# Shaping a minibinder against phosphopantetheine adenylyltransferase

The starting design is a helical minibinder of 92 residues that lays its fourth helix across bacterial phosphopantetheine adenylyltransferase, an enzyme of coenzyme A synthesis. All structures and binding effects here are model predictions, and experiments might show something different.

Target: MKTALVPGSFDPITAGHVDIIKRAATLFDHVVVAVLTNSKKQPLFSTVERKELIRTSLEGVENVSVEAFDGLLMDIAKQKDAVAIVKGLRSVTDFEYEAAMSSMNQAIDPSIQTVFLQTDPALSFVSSSIVKEVAKYEALPENLVPPHVADALRAKFADK

Starting binder: SKKVKKLLKKVLKIKDRMIELAPKEGLEGSKYKKALKEGLEIVKELIKLAGGLDKLFKKVEKIFEKAGKDMEELQAAKTFIKYLLIQEKKEN

The two are predicted to dock like this:
């Protein structure tokens, strides 16, 4: 059984994340979506909210689980017996940085590889930060996030 | 502390330099190895000042929280510190 770890803050999950997770689910026997919780600032969504938003976004994908973790990525990967960490790449600049980090991770634990999936070019600009910024001004375009995530974003900013 | 923040800033600059050097000369390059050795010495001092690696990681978390750094930046900093320490053990 080959398990992959897809890590992130997912605050919130975006269409780009969904694409990468679904593609990872076709390559590995199981995918753990690892919600990293030790934040340097307050997230927009609680850990419970983020897990629920992710689960709903991935309905119909049978070999995916969602778990929250506090700690180092490589320790989490070892705890879950993952063979790979899967990351989406949006640009060449991202690749040089991520390749260096992957080399450092491989030196820490050679049994866990980093696998990069090229982000759909139509989604290359999508990040949780951009999505939150646009949603703040009630200008969230369609298809940047799943519909229920768009609703959750609108609800968060409606309190103003 | 102010001294821990200054030394951490130096380590992070060394991390950025090593990331730039890796594709140019590889991990066995002389500039890369020199930066690695320099970074390791600073990390040893940081561990001493903090009273251990676990305590250093907690201080790094607090510093990054106050500076508004994201989770990816925090993970990268901790990973780099751990990477430097692992490289020392391989040399010994």
């Amino acid at each position: 059984m080959k398990t992959a770890l897809v890590p992130g803050s997912f605050d919130p999950i975006t269409a780009g994340h969904v694409d990468i997770i679904k593609r990872a689910a076709t390559l590995f026997d199981h995918v753990v979506v690892a919600v990293l919780t030790n934040s340097k600032k307050q997230p927009l969504f609680s850990t419970v909210e983020r897990k629920e938003l992710i689960r709903t976004s991935l309905e119909g994908v049978e070999n995916v689980s969602v778990e929250a973790f506090d700690g180092l990525l490589m320790d989490i990967a070892k705890q879950k017996d993952a063979v790979a960490i899967v990351k989406g790449l949006r640009s060449v600049t991202d690749f040089e940085y991520e390749a260096a980090m992957s080399s450092m991770n491989q030196a820490i634990d050679p049994s866990i590889q980093t696998v990069f999936l090229q982000t759909d070019p139509a989604l290359s600009f999508v990040s949780s930060s951009i999505v939150k910024e646009v949603a703040k001004y009630e200008a969230l375009p369609e298809n940047l996030v799943p519909p229920h995530v768009a609703d959750a974003l609108r609800a968060k900013f409606a309190d103003k | 502390s102010k001294k821990v923040k200054k030394l951490l800033k130096k380590v992070l600059k060394i991390k950025d330099r090593m990331i730039e050097l890796a594709p140019k000369e590889g991990l066995e390059g002389s500039k890369y190895k020199k930066a690695l050795k320099e970074g390791l010495e600073i990390v040893k001092e940081l561990i001493k000042l903090a009273g251990g690696l676990d305590k250093l990681f907690k201080k790094v978390e607090k510093i990054f929280e106050k500076a508004g750094k994201d989770m990816e930046e925090l993970q990268a900093a901790k990973t780099f510190i751990k990477y430097l320490l692992i490289q020392e053990k391989k040399e010994n």

On that fourth helix, binder A76, T79, F80 and Y83 cover a largely nonpolar helical face formed by target M101, M104 and A107. Binder I19 joins from helix 1, against target Y97 and A100. Binder M71 and E65 meet the target stretch from L36 to K40, while binder Q75 hydrogen bonds to the backbone of target G71 and L73. Binder K82 lies against target L72 and I108 and forms a salt bridge with target D75.

Each candidate carries a few binder mutations and is compared with the template, the best design so far. A candidate that beats the template replaces it; otherwise its mutations are dropped.

## The rim of the interface

What does E65Y/L74M/Q87Y do to helices 3 and 4? This candidate is a far poorer predicted binder. Originally, binder E65 rests against target K40, while binder L74 and Q87 only graze target N38 and A107. The mutant cannot be placed reliably, so its contacts are unknown. Trading an acid for an aromatic ring beside a lysine could be costly, but any of the mutations might be responsible.

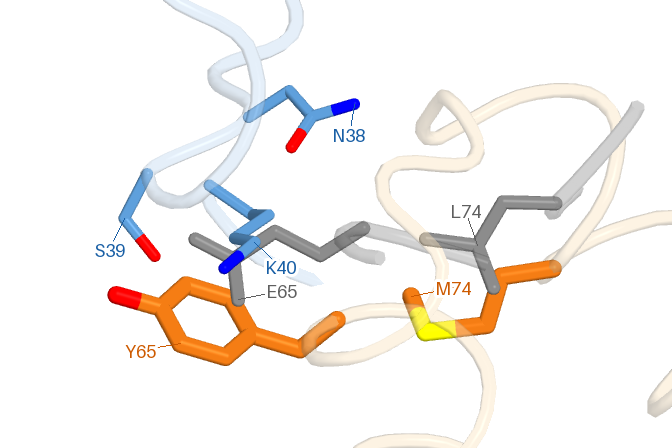
E65Y and L74M near target N38, S39 and K40, with old side chains in gray, new ones in orange and target residues in blue. Only one of the repeated predictions is pictured each time, with dashes for its possible hydrogen bonds; the discussion ignores those that don't recur across predictions.

How about K69L/I86L, in the loop before helix 4 and near that helix's far end? It scores far below the template and has no dependable pose. Binder K69 had no lasting contact and I86 only skimmed target A107, so the old contacts do not explain the drop.

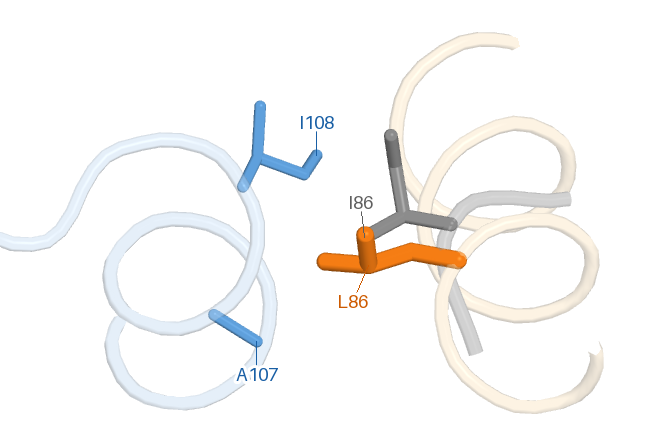
I86L beside target A107 and I108.

## The target's helical face

What happens with I19Y/A76F, in helices 1 and 4? The candidate is predicted to bind worse. Binder I19 had nestled against target Y97 and A100, and binder A76 against target M101. The new arrangement is uncertain, but aromatic rings may need more room than these occupied sites offer.

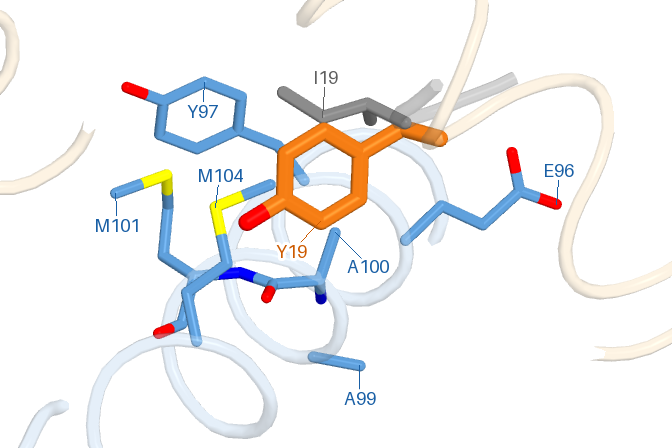
I19Y, overlaid on the earlier design's pose, with target E96, Y97, A99, A100, M101 and M104.

And A22L/F57Y, in helices 1 and 3? This pair comes out ahead in the prediction and becomes the template. Neither position previously held a contact. Now binder L22 reaches target A100, and binder Y57 brushes target L72. Binder E72 also no longer sits close to the similarly charged target E98. Leucine plausibly extends the nonpolar contact patch, although its share of the gain cannot be separated from the tyrosine's.

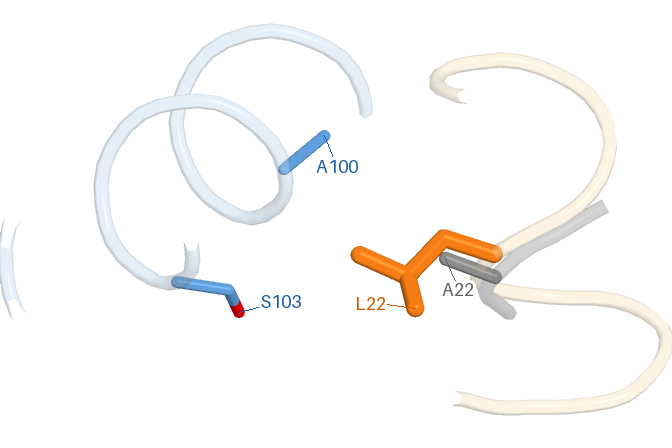
A22L alongside target A100 and S103.

How does helix 4 respond to T79H/Y83I/K90Q? Predicted binding is much worse, and no reliable pose emerges. In the template, binder T79 contacts target M101, Y83 covers target M104 and A107, and K90 just reaches target A107. A larger polar ring at 79 may fit badly against methionine, and isoleucine at 83 may cover less than an aromatic ring does.

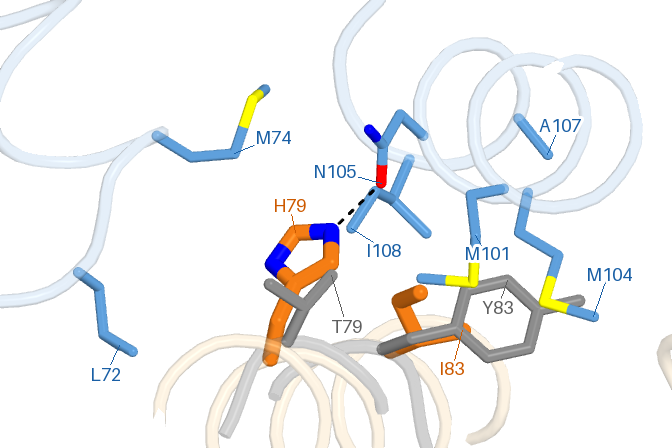
T79H and Y83I among target L72, M74, M101, M104, N105, A107 and I108.

## The loop around target K40 and the neighbouring helix

Where does E65N/K90Q, at opposite edges of the interface, leave the design? It scores about level with the template, which stays. Binder N65 keeps the contact with target K40 and adds a hydrogen bond to its backbone, while binder Q90 loses the faint contact with target A107. An extra hydrogen bond evidently need not bring a net gain. Since K90Q is tolerated here, suspicion for the previous drop shifts toward T79H and Y83I.

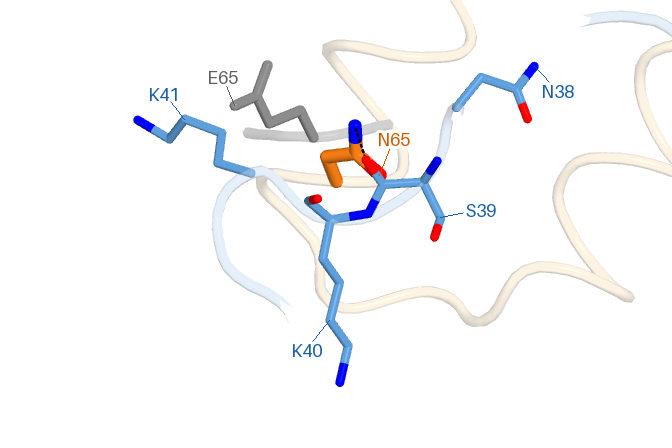
E65N next to target N38, S39, K40 and K41.

What about K69T/A76I, in the binder's loop and helix 4? The candidate falls far behind in the prediction, with no trustworthy placement. Binder K69 had been grazing target S39, and A76 sat against target M101. Both larger replacements at 76 have now accompanied a loss, which suggests a tight space. However, changes at 69 have also appeared only in losing candidates.

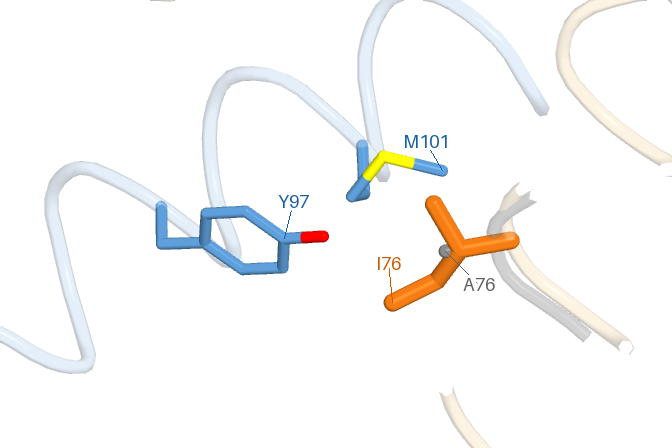
A76I with target Y97 and M101.

What comes of K62E/E65A/Y83F, in helices 3 and 4? It is a better predicted binder, and all three mutations carry forward. Binder E62 now lightly meets target K40, putting an acid near that lysine where K62 had no steady contact. Binder A65 touches target K41 as well as K40, and binder K69 gains a backbone hydrogen bond to target K41. Binder F83 covers target M104 and A107 just as tyrosine did. The small alanine may let the target loop come closer, and the nonpolar face may have no use for a hydroxyl.

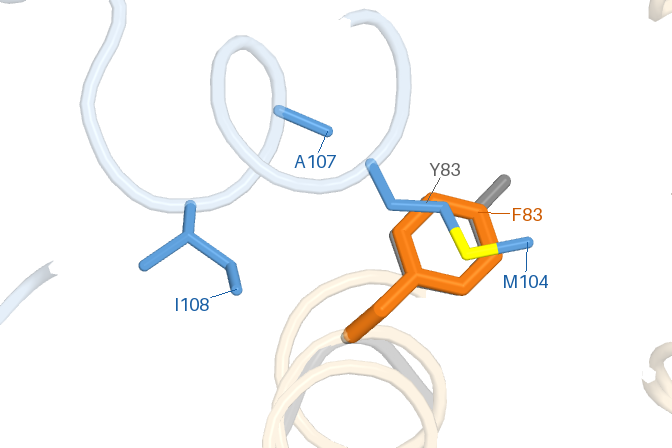
Y83F facing target M104, A107 and I108.

How does E61N/A65Q/K82S fare on the same two helices? It scores far below the template. Binder E61 had a backbone hydrogen bond with target N38, despite lying near the like charge of target D70; N61 holds no contact. Binder Q65 only skims target N38, S39 and K41, and binder L74 loses its contact with target N38. Binder S82 still meets target I108 but gives up target L72 and the salt bridge to target D75. The loss probably reflects this loosening at several sites.

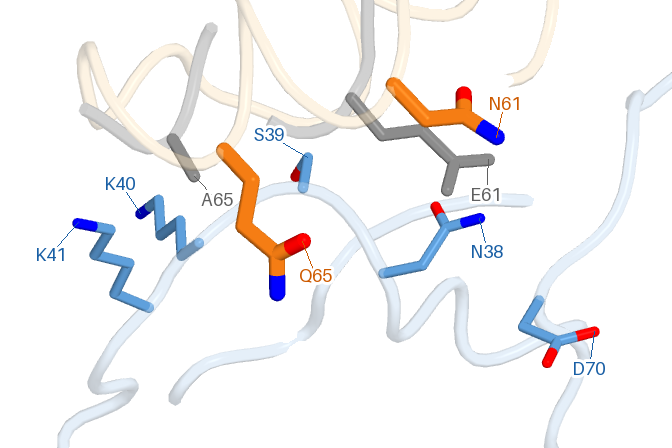
A65Q and E61N by target N38, S39, K40, K41 and D70.

Does E61D/K90R, which preserves both charges, make a difference? Predicted binding is essentially unchanged, so the template stands. Binder D61 touches target N38 without the earlier hydrogen bond and remains near target D70. Binder R90 turns a faint contact with target A107 into a firmer one, with a hydrogen bond to its backbone. The changes may offset each other, or each may matter little.

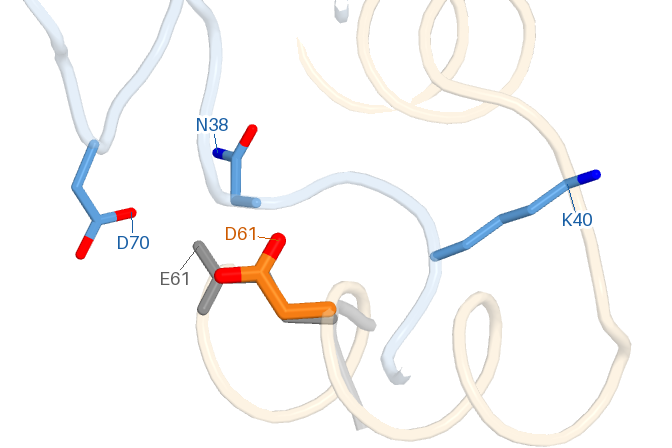
E61D near target N38, K40 and D70.

## The flanks and centre of helix 4

What follows from L27M/Y32W/L36Q, in helix 2 and the loop before it? The candidate is predicted to bind better and takes over as the template. None of these positions had a steady contact. Now binder M27 lies against target S103 and W32 grazes target M104, while binder Q36 stays clear. Binder F83 adds target I108, although binder L74 slips off target N38. Longer reach from methionine and tryptophan may widen coverage of the target helix.

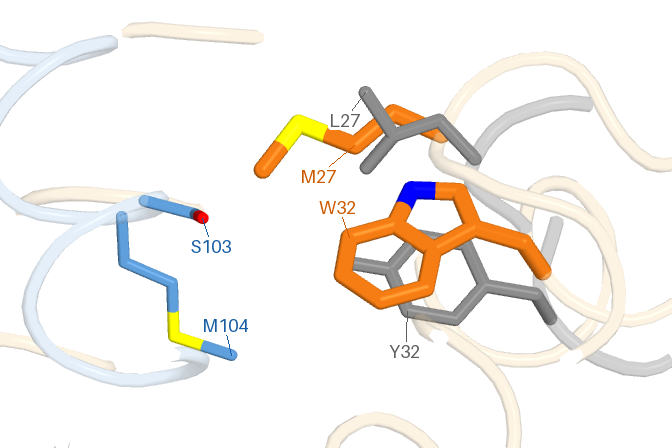
L27M and Y32W beside target S103 and M104.

What is the effect of M27K/K69V/Q75E, in two loops and helix 4? It comes out behind in the prediction. Binder K27 retains only a trace of methionine's contact with target S103, and binder V69 makes a faint one with target K41. Binder E75 still meets target L36 and bonds to the backbone of target L73, but the bond to target G71 disappears. Glutamine's amide can both donate and accept hydrogen bonds, whereas charged glutamate only accepts, which may explain part of the decline.

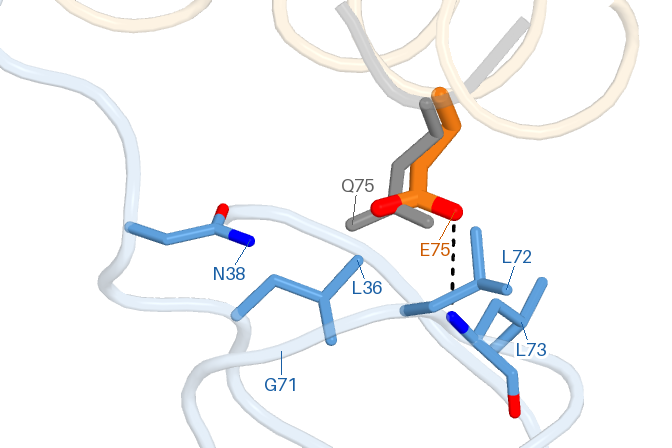
Q75E with target L36, N38, G71, L72 and L73.

And if A65R/D70A/F83Y alters helix 3, helix 4 and the loop between them? The result is a poorer predicted binder. Binder R65 contacts target K41 in place of K40, bringing positive charge toward a pair of lysines. Binder position 70 makes no contact either way, and Y83 keeps phenylalanine's partners, target M104, A107 and I108. Charge repulsion or a less welcome hydroxyl could contribute, but the contacts do not settle it.

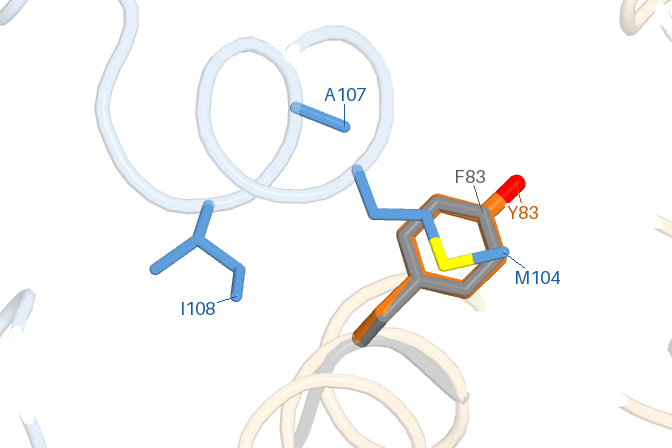
F83Y against target M104, A107 and I108.

How does the design take A65W/L74Y/F83K, in helices 3 and 4? It is predicted to bind far worse, and its pose is unresolved. Binder A65 had fitted against target K40, and L74 had brushed target N38; both become bulky aromatics. Meanwhile, lysine replaces the ring that covered target M104, A107 and I108. Crowding at the loop and charge on a nonpolar patch are both plausible costs.

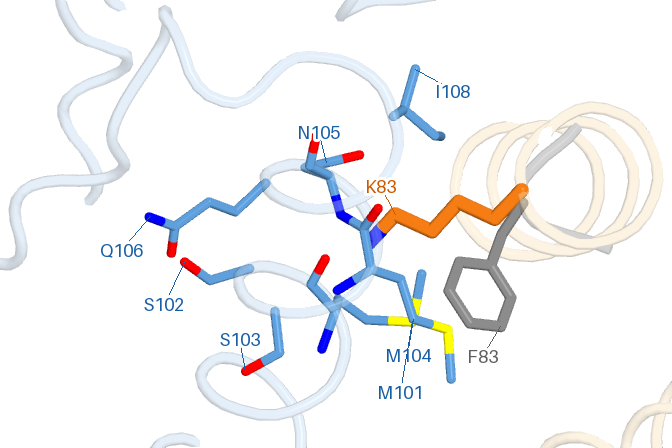
F83K, overlaid on the earlier design's pose, with target M101, S102, S103, M104, N105, Q106 and I108.

What does L12Q/I86V bring to helices 1 and 4? It scores above the template and replaces it. Binder position 12 has no steady target contact before or after. Binder V86 settles against target I108, where isoleucine only grazed that residue and target A107. Binder E61 regains its backbone hydrogen bond with target N38, and binder L74 returns to that same residue, while the salt bridge from binder K82 to target D75 is lost. The smaller valine may let the helix seat more closely, and the salt bridge appears dispensable.

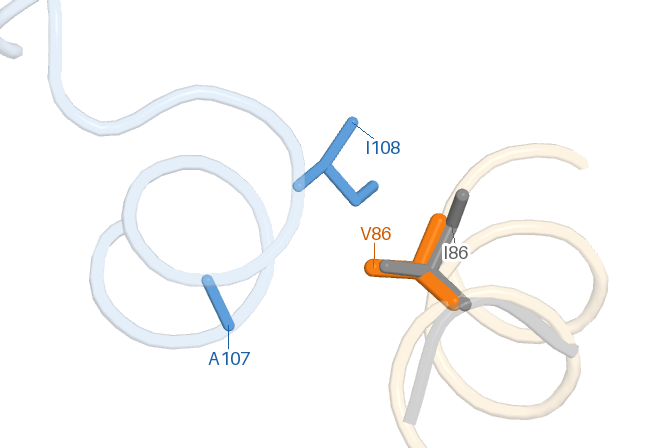
I86V next to target A107 and I108.

What happens when E20P/K82P places prolines in helices 1 and 4? The candidate comes out far behind in the prediction. Binder P20 gains a faint contact with target E96, while P82 keeps target I108 but loses target L72. Binder K15 and I19 now touch target M101, and binder T79 hydrogen bonds to target N105. However, binder E61 loses its bond to target N38, and binder A65 and K69 let go of target K41. Proline lacks the backbone NH that sustains a helix, so distortion may be pulling the binder off the target loop.

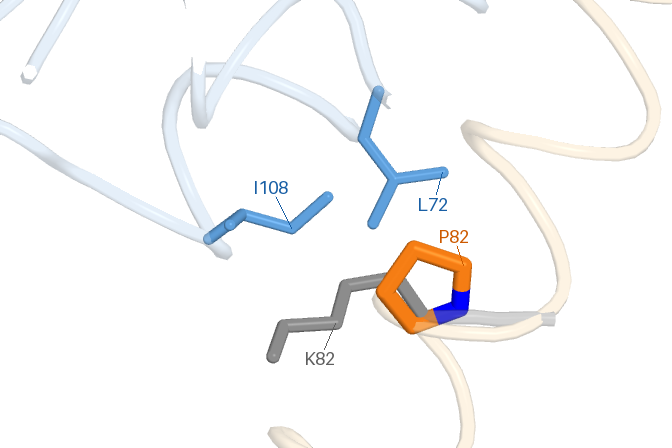
K82P beside target L72 and I108.

## What the target asks of a binder

The best design carries L12Q/A22L/L27M/Y32W/L36Q/F57Y/K62E/E65A/Y83F/I86V. It is a far better predicted binder than the starting design, with a confidently modelled interface.

Final binder: SKKVKKLLKKVQKIKDRMIELLPKEGMEGSKWKKAQKEGLEIVKELIKLAGGLDKLYKKVEEIFAKAGKDMEELQAAKTFIKFLLVQEKKEN

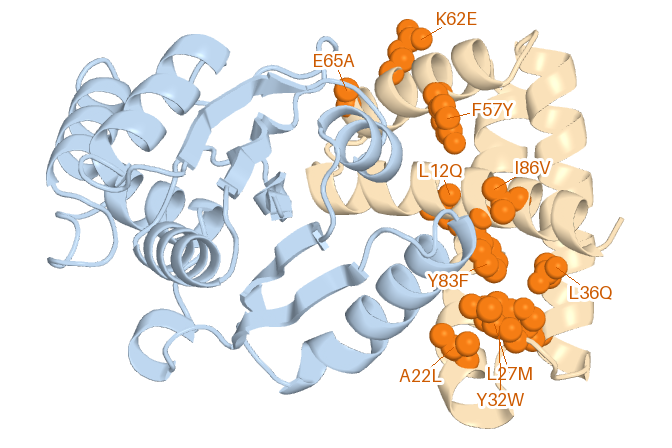
The final complex, with the target in pale blue, the binder in pale orange and side chains that differ from the start as orange spheres.

The predictions favor broad, mostly nonpolar coverage of the target helix from Y97 to I108. Binder I19, L22 and M27 line one flank. Small A76 and T79 meet target M101, aromatic F80 and F83 cover target M104, and compact V86 meets target I108.

At the target's loops, they favor a small residue at binder 65, methionine at 71 and glutamine at 75 for its backbone hydrogen bonds. Backbone bonds involving binder E61 and K69 help hold target N38 and K41, and a long side chain at binder 82 spans target L72 and I108.

They disfavor added bulk at binder 76, large or positive side chains at 65, loss of the ring at 83, and prolines within the contacting helices. Because every mutation was tested in combination, these preferences are inferences from the pattern across candidates.